Sequence edits in a minibinder directed at an Actinoplanes protein

The target is a DUF4352 domain-containing protein from Actinoplanes, possibly a single domain of it.

Target sequence: MTPTATAGQIAAATLDAAPARPVVTAFEGTLSVSVSTTECGLATVGPADLPLAAEGEFCLVTMAVRNTGKEPRLLDPGAQRAVDEHGRSHRVAEQAAVFVNDQDPSLLDEIPPGATRYGVVPFDVPKGVRLAAFELHKSPHSTGVRVPLP

Starting minibinder: SRRRRRSVVRLAERIAELIGRVPDGREGRETLRGIADLILRFLERRIRYAERRVAAGDEDAREDLEILREDRDELKELLERYRRRRRRRDD

Computed backbone of the complex, before any changes:
Amino acid sequence: MTPTATAGQIAAATLDAAPARPVVTAFEGTLSVSVSTTECGLATVGPADLPLAAEGEFCLVTMAVRNTGKEPRLLDPGAQRAVDEHGRSHRVAEQAAVFVNDQDPSLLDEIPPGATRYGVVPFDVPKGVRLAAFELHKSPHSTGVRVPLP
Amino acid sequence: SRRRRRSVVRLAERIAELIGRVPDGREGRETLRGIADLILRFLERRIRYAERRVAAGDEDAREDLEILREDRDELKELLERYRRRRRRRDD
Repeated sequence: MTPTATAGQIAAATLDAAPARPVVTAFEGTLSVSVSTTECGLATVGPADLPLAAEGEFCLVTMAVRNTGKEPRLLDPGAQRAVDEHGRSHRVAEQAAVFVNDQDPSLLDEIPPGATRYGVVPFDVPKGVRLAAFELHKSPHSTGVRVPLP
Repeated sequence: SRRRRRSVVRLAERIAELIGRVPDGREGRETLRGIADLILRFLERRIRYAERRVAAGDEDAREDLEILREDRDELKELLERYRRRRRRRDD
């Protein structure tokens, strides 16, 4: 079956211990995102015998993405950003995205019209950096909209 | 010039790095194959999406499609070279 995930990936995928805070949804175009959890401090993701290491540490942002439009859409990882507490923008760790969604890659697939897909979007950030928001982009050139990270 | 740049980290480069770290033995090779399969499926889905965008007249997707196809083809070539080296050793 799939390789065993790291402890951090297992925790993010296995048990969302009922967030106590309201879920915030952001929209841009026909895509919307709701972020449920953020887990940082992970040194690696992927199989224990061939792990992918972060340059700093991985932050895993668990989310639901809905396509409210009439055409299939991809969430383009290369277009998405996270913003830290100092306003700096961070790109998705795209290689890690494949690893952390190995059990259910549907967030990385086309999202059918009207469908919602769940998954994890990883960021590789310098140690000590605190992410404050996820920034949803419908395309690489779009303005983007921010949703606070829990 | 190149349109840049969709600043993409090439996934074939990641696989090339992983090939250098593969542990000896069958389990390491099976793990690498599993990772490569996941990445190939990801690239193929994104290629199909870009193809539909180009067919619908989205000229920006044409550059995306070219980049994705190059990445997929490079990845396939790396895996073929790795498999040939393995067969030569088994001789």

All structures and outcomes described here are computed predictions, and no affinity has been measured.

1. The starting design is the first template, meaning the best design so far. V9P/L11A alters a loop residue and a helix 1 residue, both resting against target Q95. The predicted result is a large gain in binding, and the variant becomes the template. The pose shifts: P9 hydrogen-bonds to target Q95 through its backbone, A11 stays against that residue, and binder V8 and R14 reach target R91 and A53. A stiffer loop and a smaller neighbor may together ease this approach.

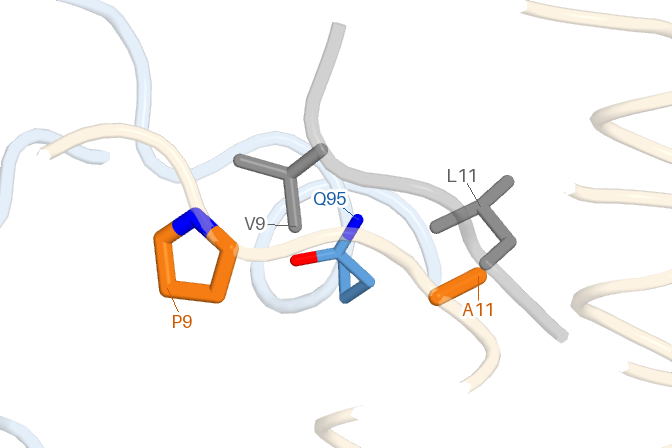
V9P/L11A beside target Q95, with old side chains gray, new ones orange and target residues blue. Throughout, dashed lines are the polar contacts of just the one model drawn; some don't hold up in repeat predictions, and the text doesn't count them.

2. A11G/F42R/R46T changes A11, which touches target Q95, and two helix 2 residues. F42 covers target P77, V98 and L108, while R46 forms salt bridges with target D76 and E94. If tested, this variant is expected to fall far behind the template. No reliable pose emerges. Placing a charge on a hydrophobic patch while removing two salt bridges is a plausible cause.

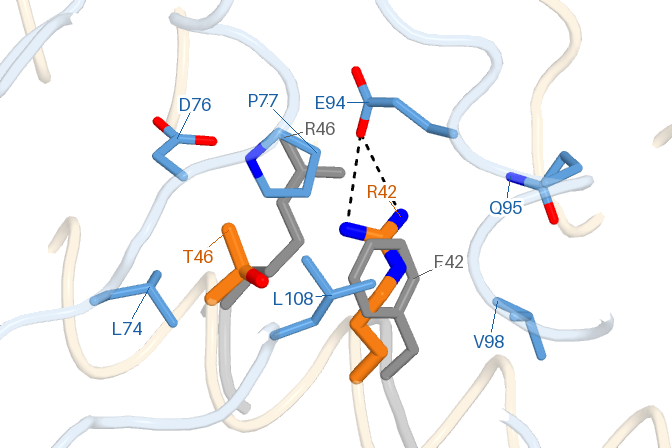
F42R/R46T with target D76, P77, E94, V98 and L108.

3. R10D/R46H replaces a loop arginine that grazes target Q95 and the arginine paired with target D76 and E94. Predicted affinity drops sharply. D10 remains peripheral, and H46 lies against target L74 and P77 without either salt bridge. Histidine is probably too short and too weakly charged to substitute for arginine.

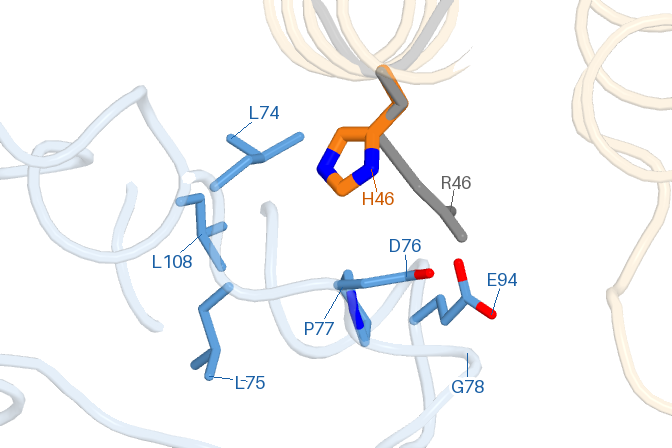
R46H among target L74, D76, P77 and E94.

4. In P23R/Y49H/D64E, loop residue P23 brushes target D49 and L50, Y49 of helix 2 lies across target R73, L74 and E110, and D64 of helix 3 sits near the like-charged target D76. The edits strongly disfavor binding in the model. R23 finds no stable partner, and E64 preserves the repulsion. H49 keeps target L74 and hydrogen-bonds to E110 but leaves R73, so the smaller ring may cover too little surface.

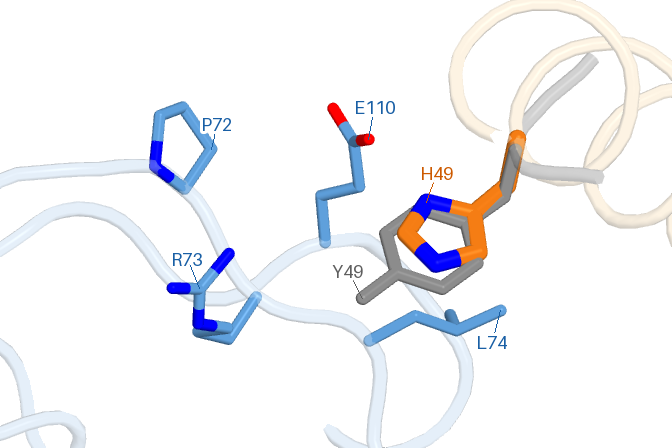
Y49H with target R73, L74 and E110.

5. P23N/I35Y/F42M changes the same proline and two hydrophobic residues of helix 2: I35, against target P47, L50 and F99, and F42, against target P77, V98 and L108. The variant is computed to underperform the template by a wide margin. N23 has no lasting contact, Y35 gains a hydrogen bond to target D102 but loses L50, and M42 retains only target V98. One new polar contact apparently cannot repay the lost packing.

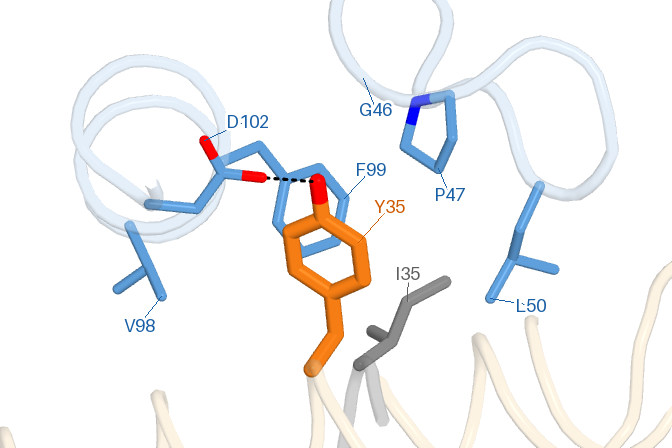
I35Y with target P47, L50, F99 and D102.

6. R14K/G28Y/R53H alters R14 of helix 1, which touches target L52 and Q95 and hydrogen-bonds to the backbone of A53. G28 and R53 only skim target D49 and P140, respectively. The modelled grip is looser than before. Y28 now meets target D49 and H53 has no persistent contact. K14 keeps the packing but loses the hydrogen bond, which may contribute to the decline.

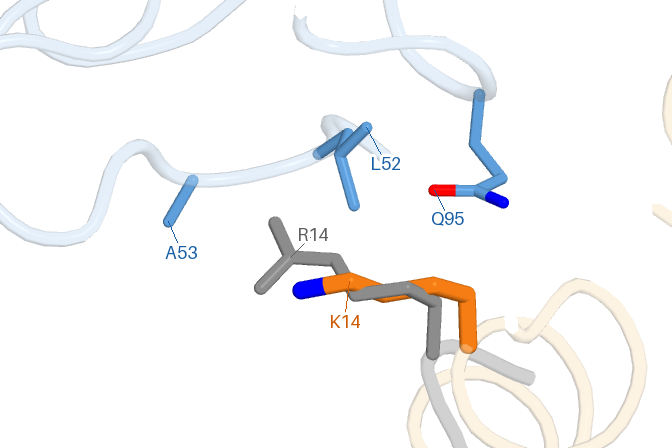
R14K with target L52, A53 and Q95.

7. S7E/E27Q changes S7, a loop residue without a regular target partner, and E27 of helix 2, which lies near the acidic target D49. The calculation gives a gain in binding, and both edits enter the template. E7 stays clear of the target, while Q27 touches D49 only lightly. Relief of charge repulsion is the likeliest explanation, although an effect of S7E cannot be excluded.

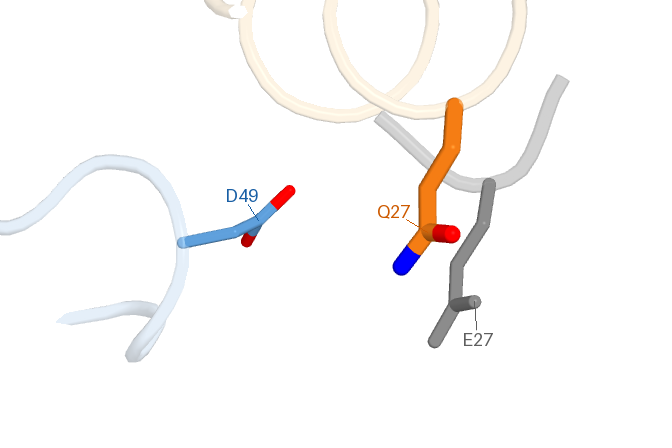
E27Q beside target D49.

8. Q27E/D60E/E63L restores the acid near target D49 and changes two helix 3 residues, D60 resting on target H141 and E63 just reaching it. This variant is predicted to come out behind the template. E60 keeps its contact and L63 drifts away. The result fits a preference for a neutral position 27, but E27 only grazes target D49 here, so the contacts leave the cause open.

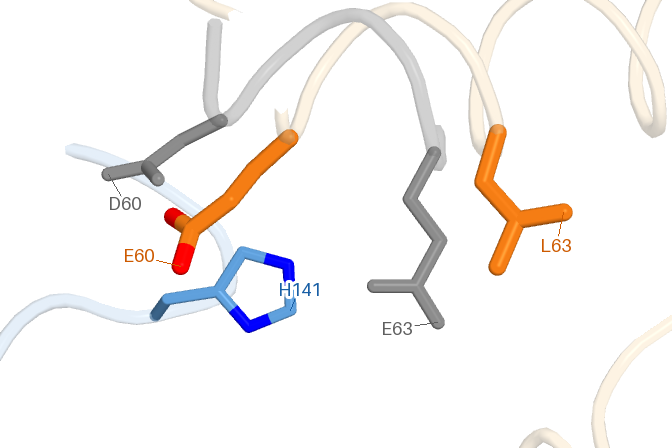
D60E/E63L beside target H141.

9. P23Q/L32W replaces the proline at the edge of target D49 and L50, and a helix 2 leucine that sits against target L50. The edits lower predicted affinity greatly. The complex cannot be placed with confidence. Tryptophan may be too bulky here, or the loop may need its proline, since all three variants lacking it have fared much worse.

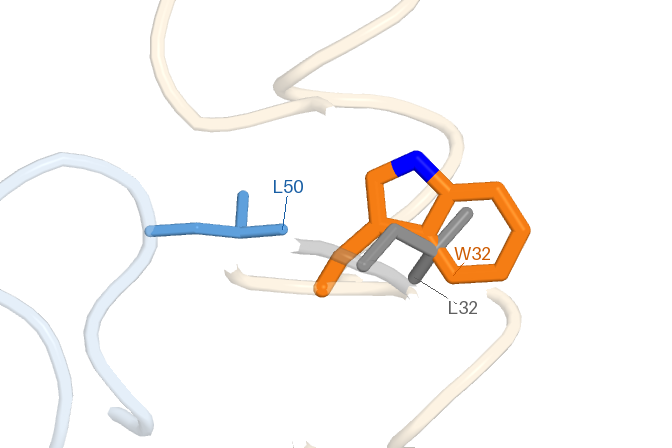
L32W beside target L50, with the variant laid onto the template's pose.

10. A11W/R14E changes two helix 1 residues that touch target Q95, with R14 also reaching target L52 and the A53 backbone. The pair is modelled to disfavor binding. W11 spreads over target Q95, V98 and F99, but E14 lacks the bond to A53, and binder I39, F42 and Y49 each lose a contact. The large ring may gain its surface by displacing helix 2.

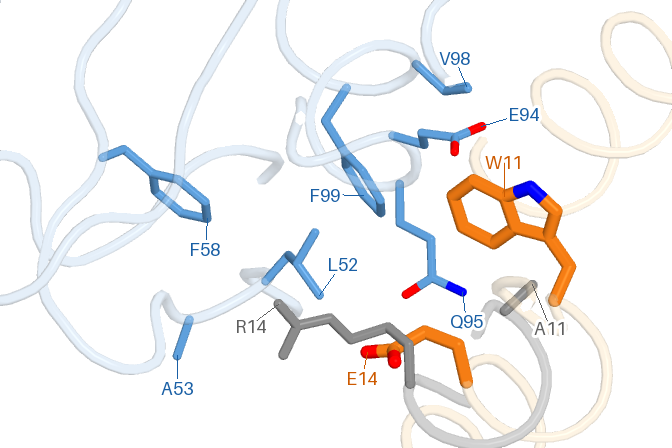
A11W/R14E with target L52, A53, Q95, V98 and F99.

11. A11Q/T31K edits the alanine against target Q95 and a helix 2 threonine that fits among target P47, D49 and L50 and hydrogen-bonds to D49. In the prediction, the variant falls well short of the template. Q11 still touches target Q95. K31 forms a salt bridge with target D49 but gives up P47 and L50, and binder L32 also leaves L50. This close-fitting site seems to need a short side chain more than a charge pair.

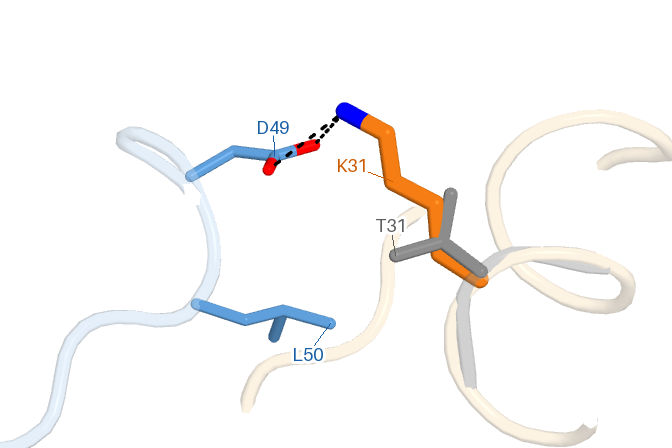
T31K with target D49 and L50, with the old binder laid onto the new pose.

12. L38M/Y49R alters L38 of helix 2, against target V98, and Y49, which covers target R73, L74 and E110 and hydrogen-bonds to the L74 backbone. The expected hold on the target is much looser. No dependable pose is found. Arginine removes the aromatic face and could repel target R73, though the methionine may share responsibility.

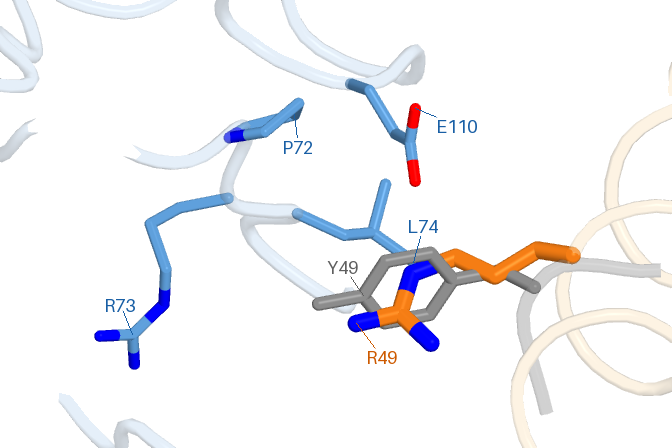
Y49R with target R73, L74 and E110.

13. A11D/R46Q replaces the alanine beside target Q95 and the arginine that bridges target D76 and E94. The computed result is a large loss of binding. D11 hydrogen-bonds to target Q95, whereas Q46 scarcely reaches target L74, D76 and P77. A neutral amide cannot form salt bridges, which probably accounts for part of the loss.

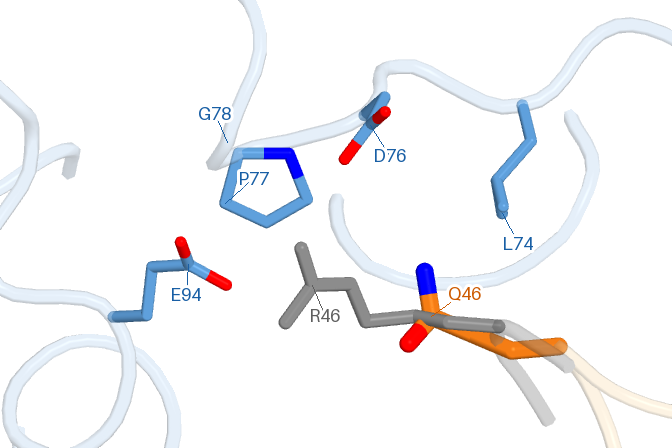
R46Q among target L74, D76, P77 and E94.

14. F42W/R46H changes the ring over target P77, V98 and L108 together with the same arginine. If tested, the variant should trail the template by far. W42 keeps all three contacts and adds target E94, while H46 again lies on target L74 and P77 without salt bridges. All four variants replacing R46 have fared much worse, which implicates that position, although none changes it alone.

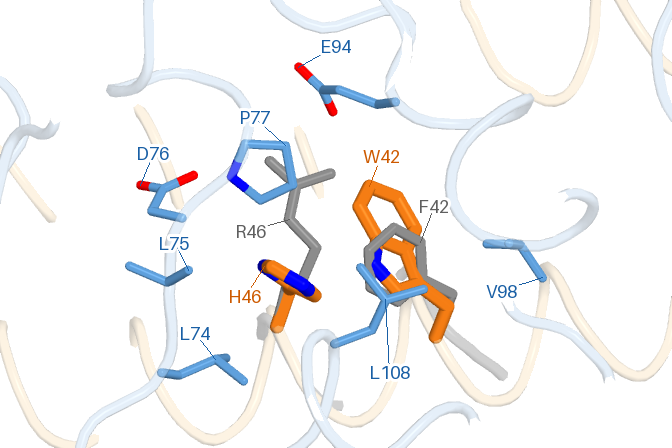
F42W/R46H with target D76, P77, E94, V98 and L108.

15. T31S/I39F/F42Y edits three helix 2 residues: T31, bonded to target D49; I39, against target Q95 and F99; and F42, over target P77, V98 and L108. Predicted affinity rises, and the variant becomes the template. S31 preserves the hydrogen bond and the contacts with target P47 and L50. F39 extends to target V98, and Y42 keeps its packing while hydrogen-bonding to target E94, which R46 now releases. Binder P9, R10 and R14 also gain contacts with target Q95. The three edits plausibly succeed together by adding to the existing fit.

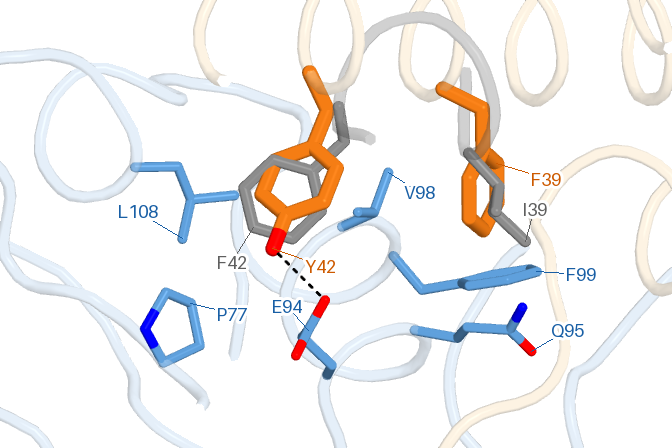
I39F/F42Y with target P77, E94, Q95, V98, F99 and L108.

16. E13D/R14L/R84E changes E13 and R84, both away from the target, and R14, which touches target L52 and now hydrogen-bonds to Q95. The modelled influence on binding is about neutral, and the template stands. D13 and E84 remain out of contact, while L14 lies against target Q95 and F99. Hydrophobic contact may offset the lost hydrogen bond, a compensation not seen with lysine or glutamate.

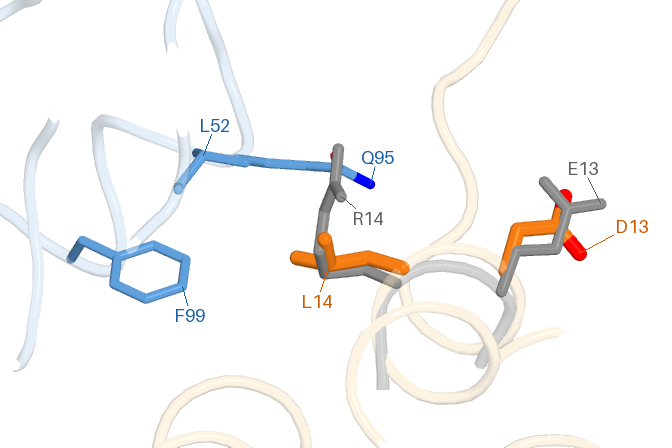
E13D/R14L with target L52, Q95 and F99.

17. I35P/Y42F replaces the isoleucine against target P47, L50 and F99 and removes the hydroxyl bonded to target E94. The variant is predicted to underperform the template severely. P35 keeps only target F99, and F42 only target V98, although R46 regains target E94. Phenylalanine served in earlier templates, so distortion of helix 2 by proline is the more likely cause.

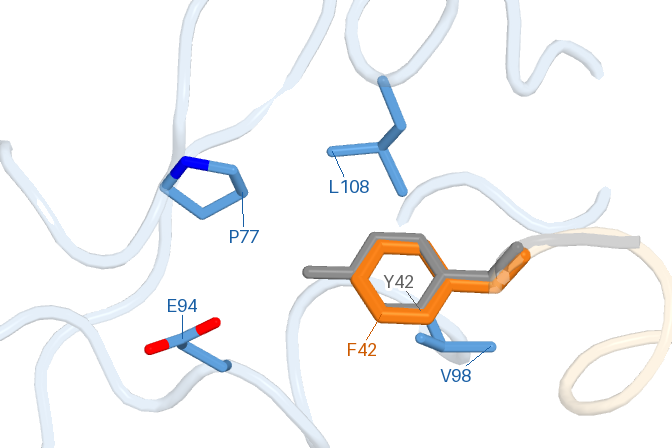
Y42F with target P77, E94, V98 and L108.

18. A11F/V22A/I35S alters A11, now only skimming target Q95, loop residue V22, against target L50, and I35, against target P47, L50 and F99. The computed grip is about as tight as before, so the template is retained. S35 keeps only target F99, and A22 still meets target L50. F11 lies against target E94 and Q95 and forms a backbone hydrogen bond to Q95, as P9 and R10 lose theirs. Added contacts along helix 1 may balance the losses.

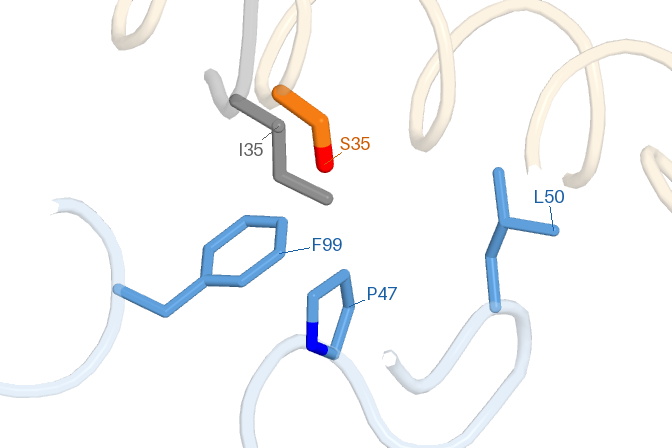
I35S with target P47, L50 and F99.

The best design overall is variant 15, which carries S7E/V9P/L11A/E27Q/T31S/I39F/F42Y. It is predicted to bind far better than the starting design, and its interface is modelled with confidence.

Final minibinder: SRRRRREVPRAAERIAELIGRVPDGRQGRESLRGIADLFLRYLERRIRYAERRVAAGDEDAREDLEILREDRDELKELLERYRRRRRRRDD

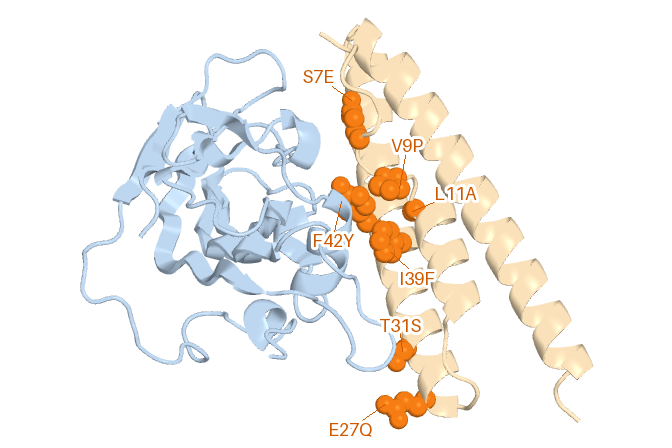
The final complex, with the target pale blue, the binder pale orange and the side chains that differ from the start as orange spheres.

The predictions favor a binder whose helix 2 lays hydrophobic side chains across the target, with polar partners at the margins. At the center, F39 covers target Q95, V98 and F99, and Y42 covers target P77, V98 and L108 while bonding to E94. Binder L18, V22, L32 and I35 surround target L50. Near target D49, the preference is for a short hydroxyl side chain at position 31 and a neutral residue at 27. Target Q95 takes hydrogen bonds from the backbone of P9 and R10 and from R14, where leucine also appears acceptable.

Farther along helix 2, the models favor tyrosine at 49, against target L74 and E110, and the final design pairs R45 and R52 with target D109 and E110. R46 and P23 seem worth keeping, although R46 is not among the final design's firm contacts. The predictions argue against proline within helix 2, bulky residues at 31, 32 or 35, a charge at 42, and new polar contacts bought at the expense of packing. Because every variant combines edits, these preferences remain inferences.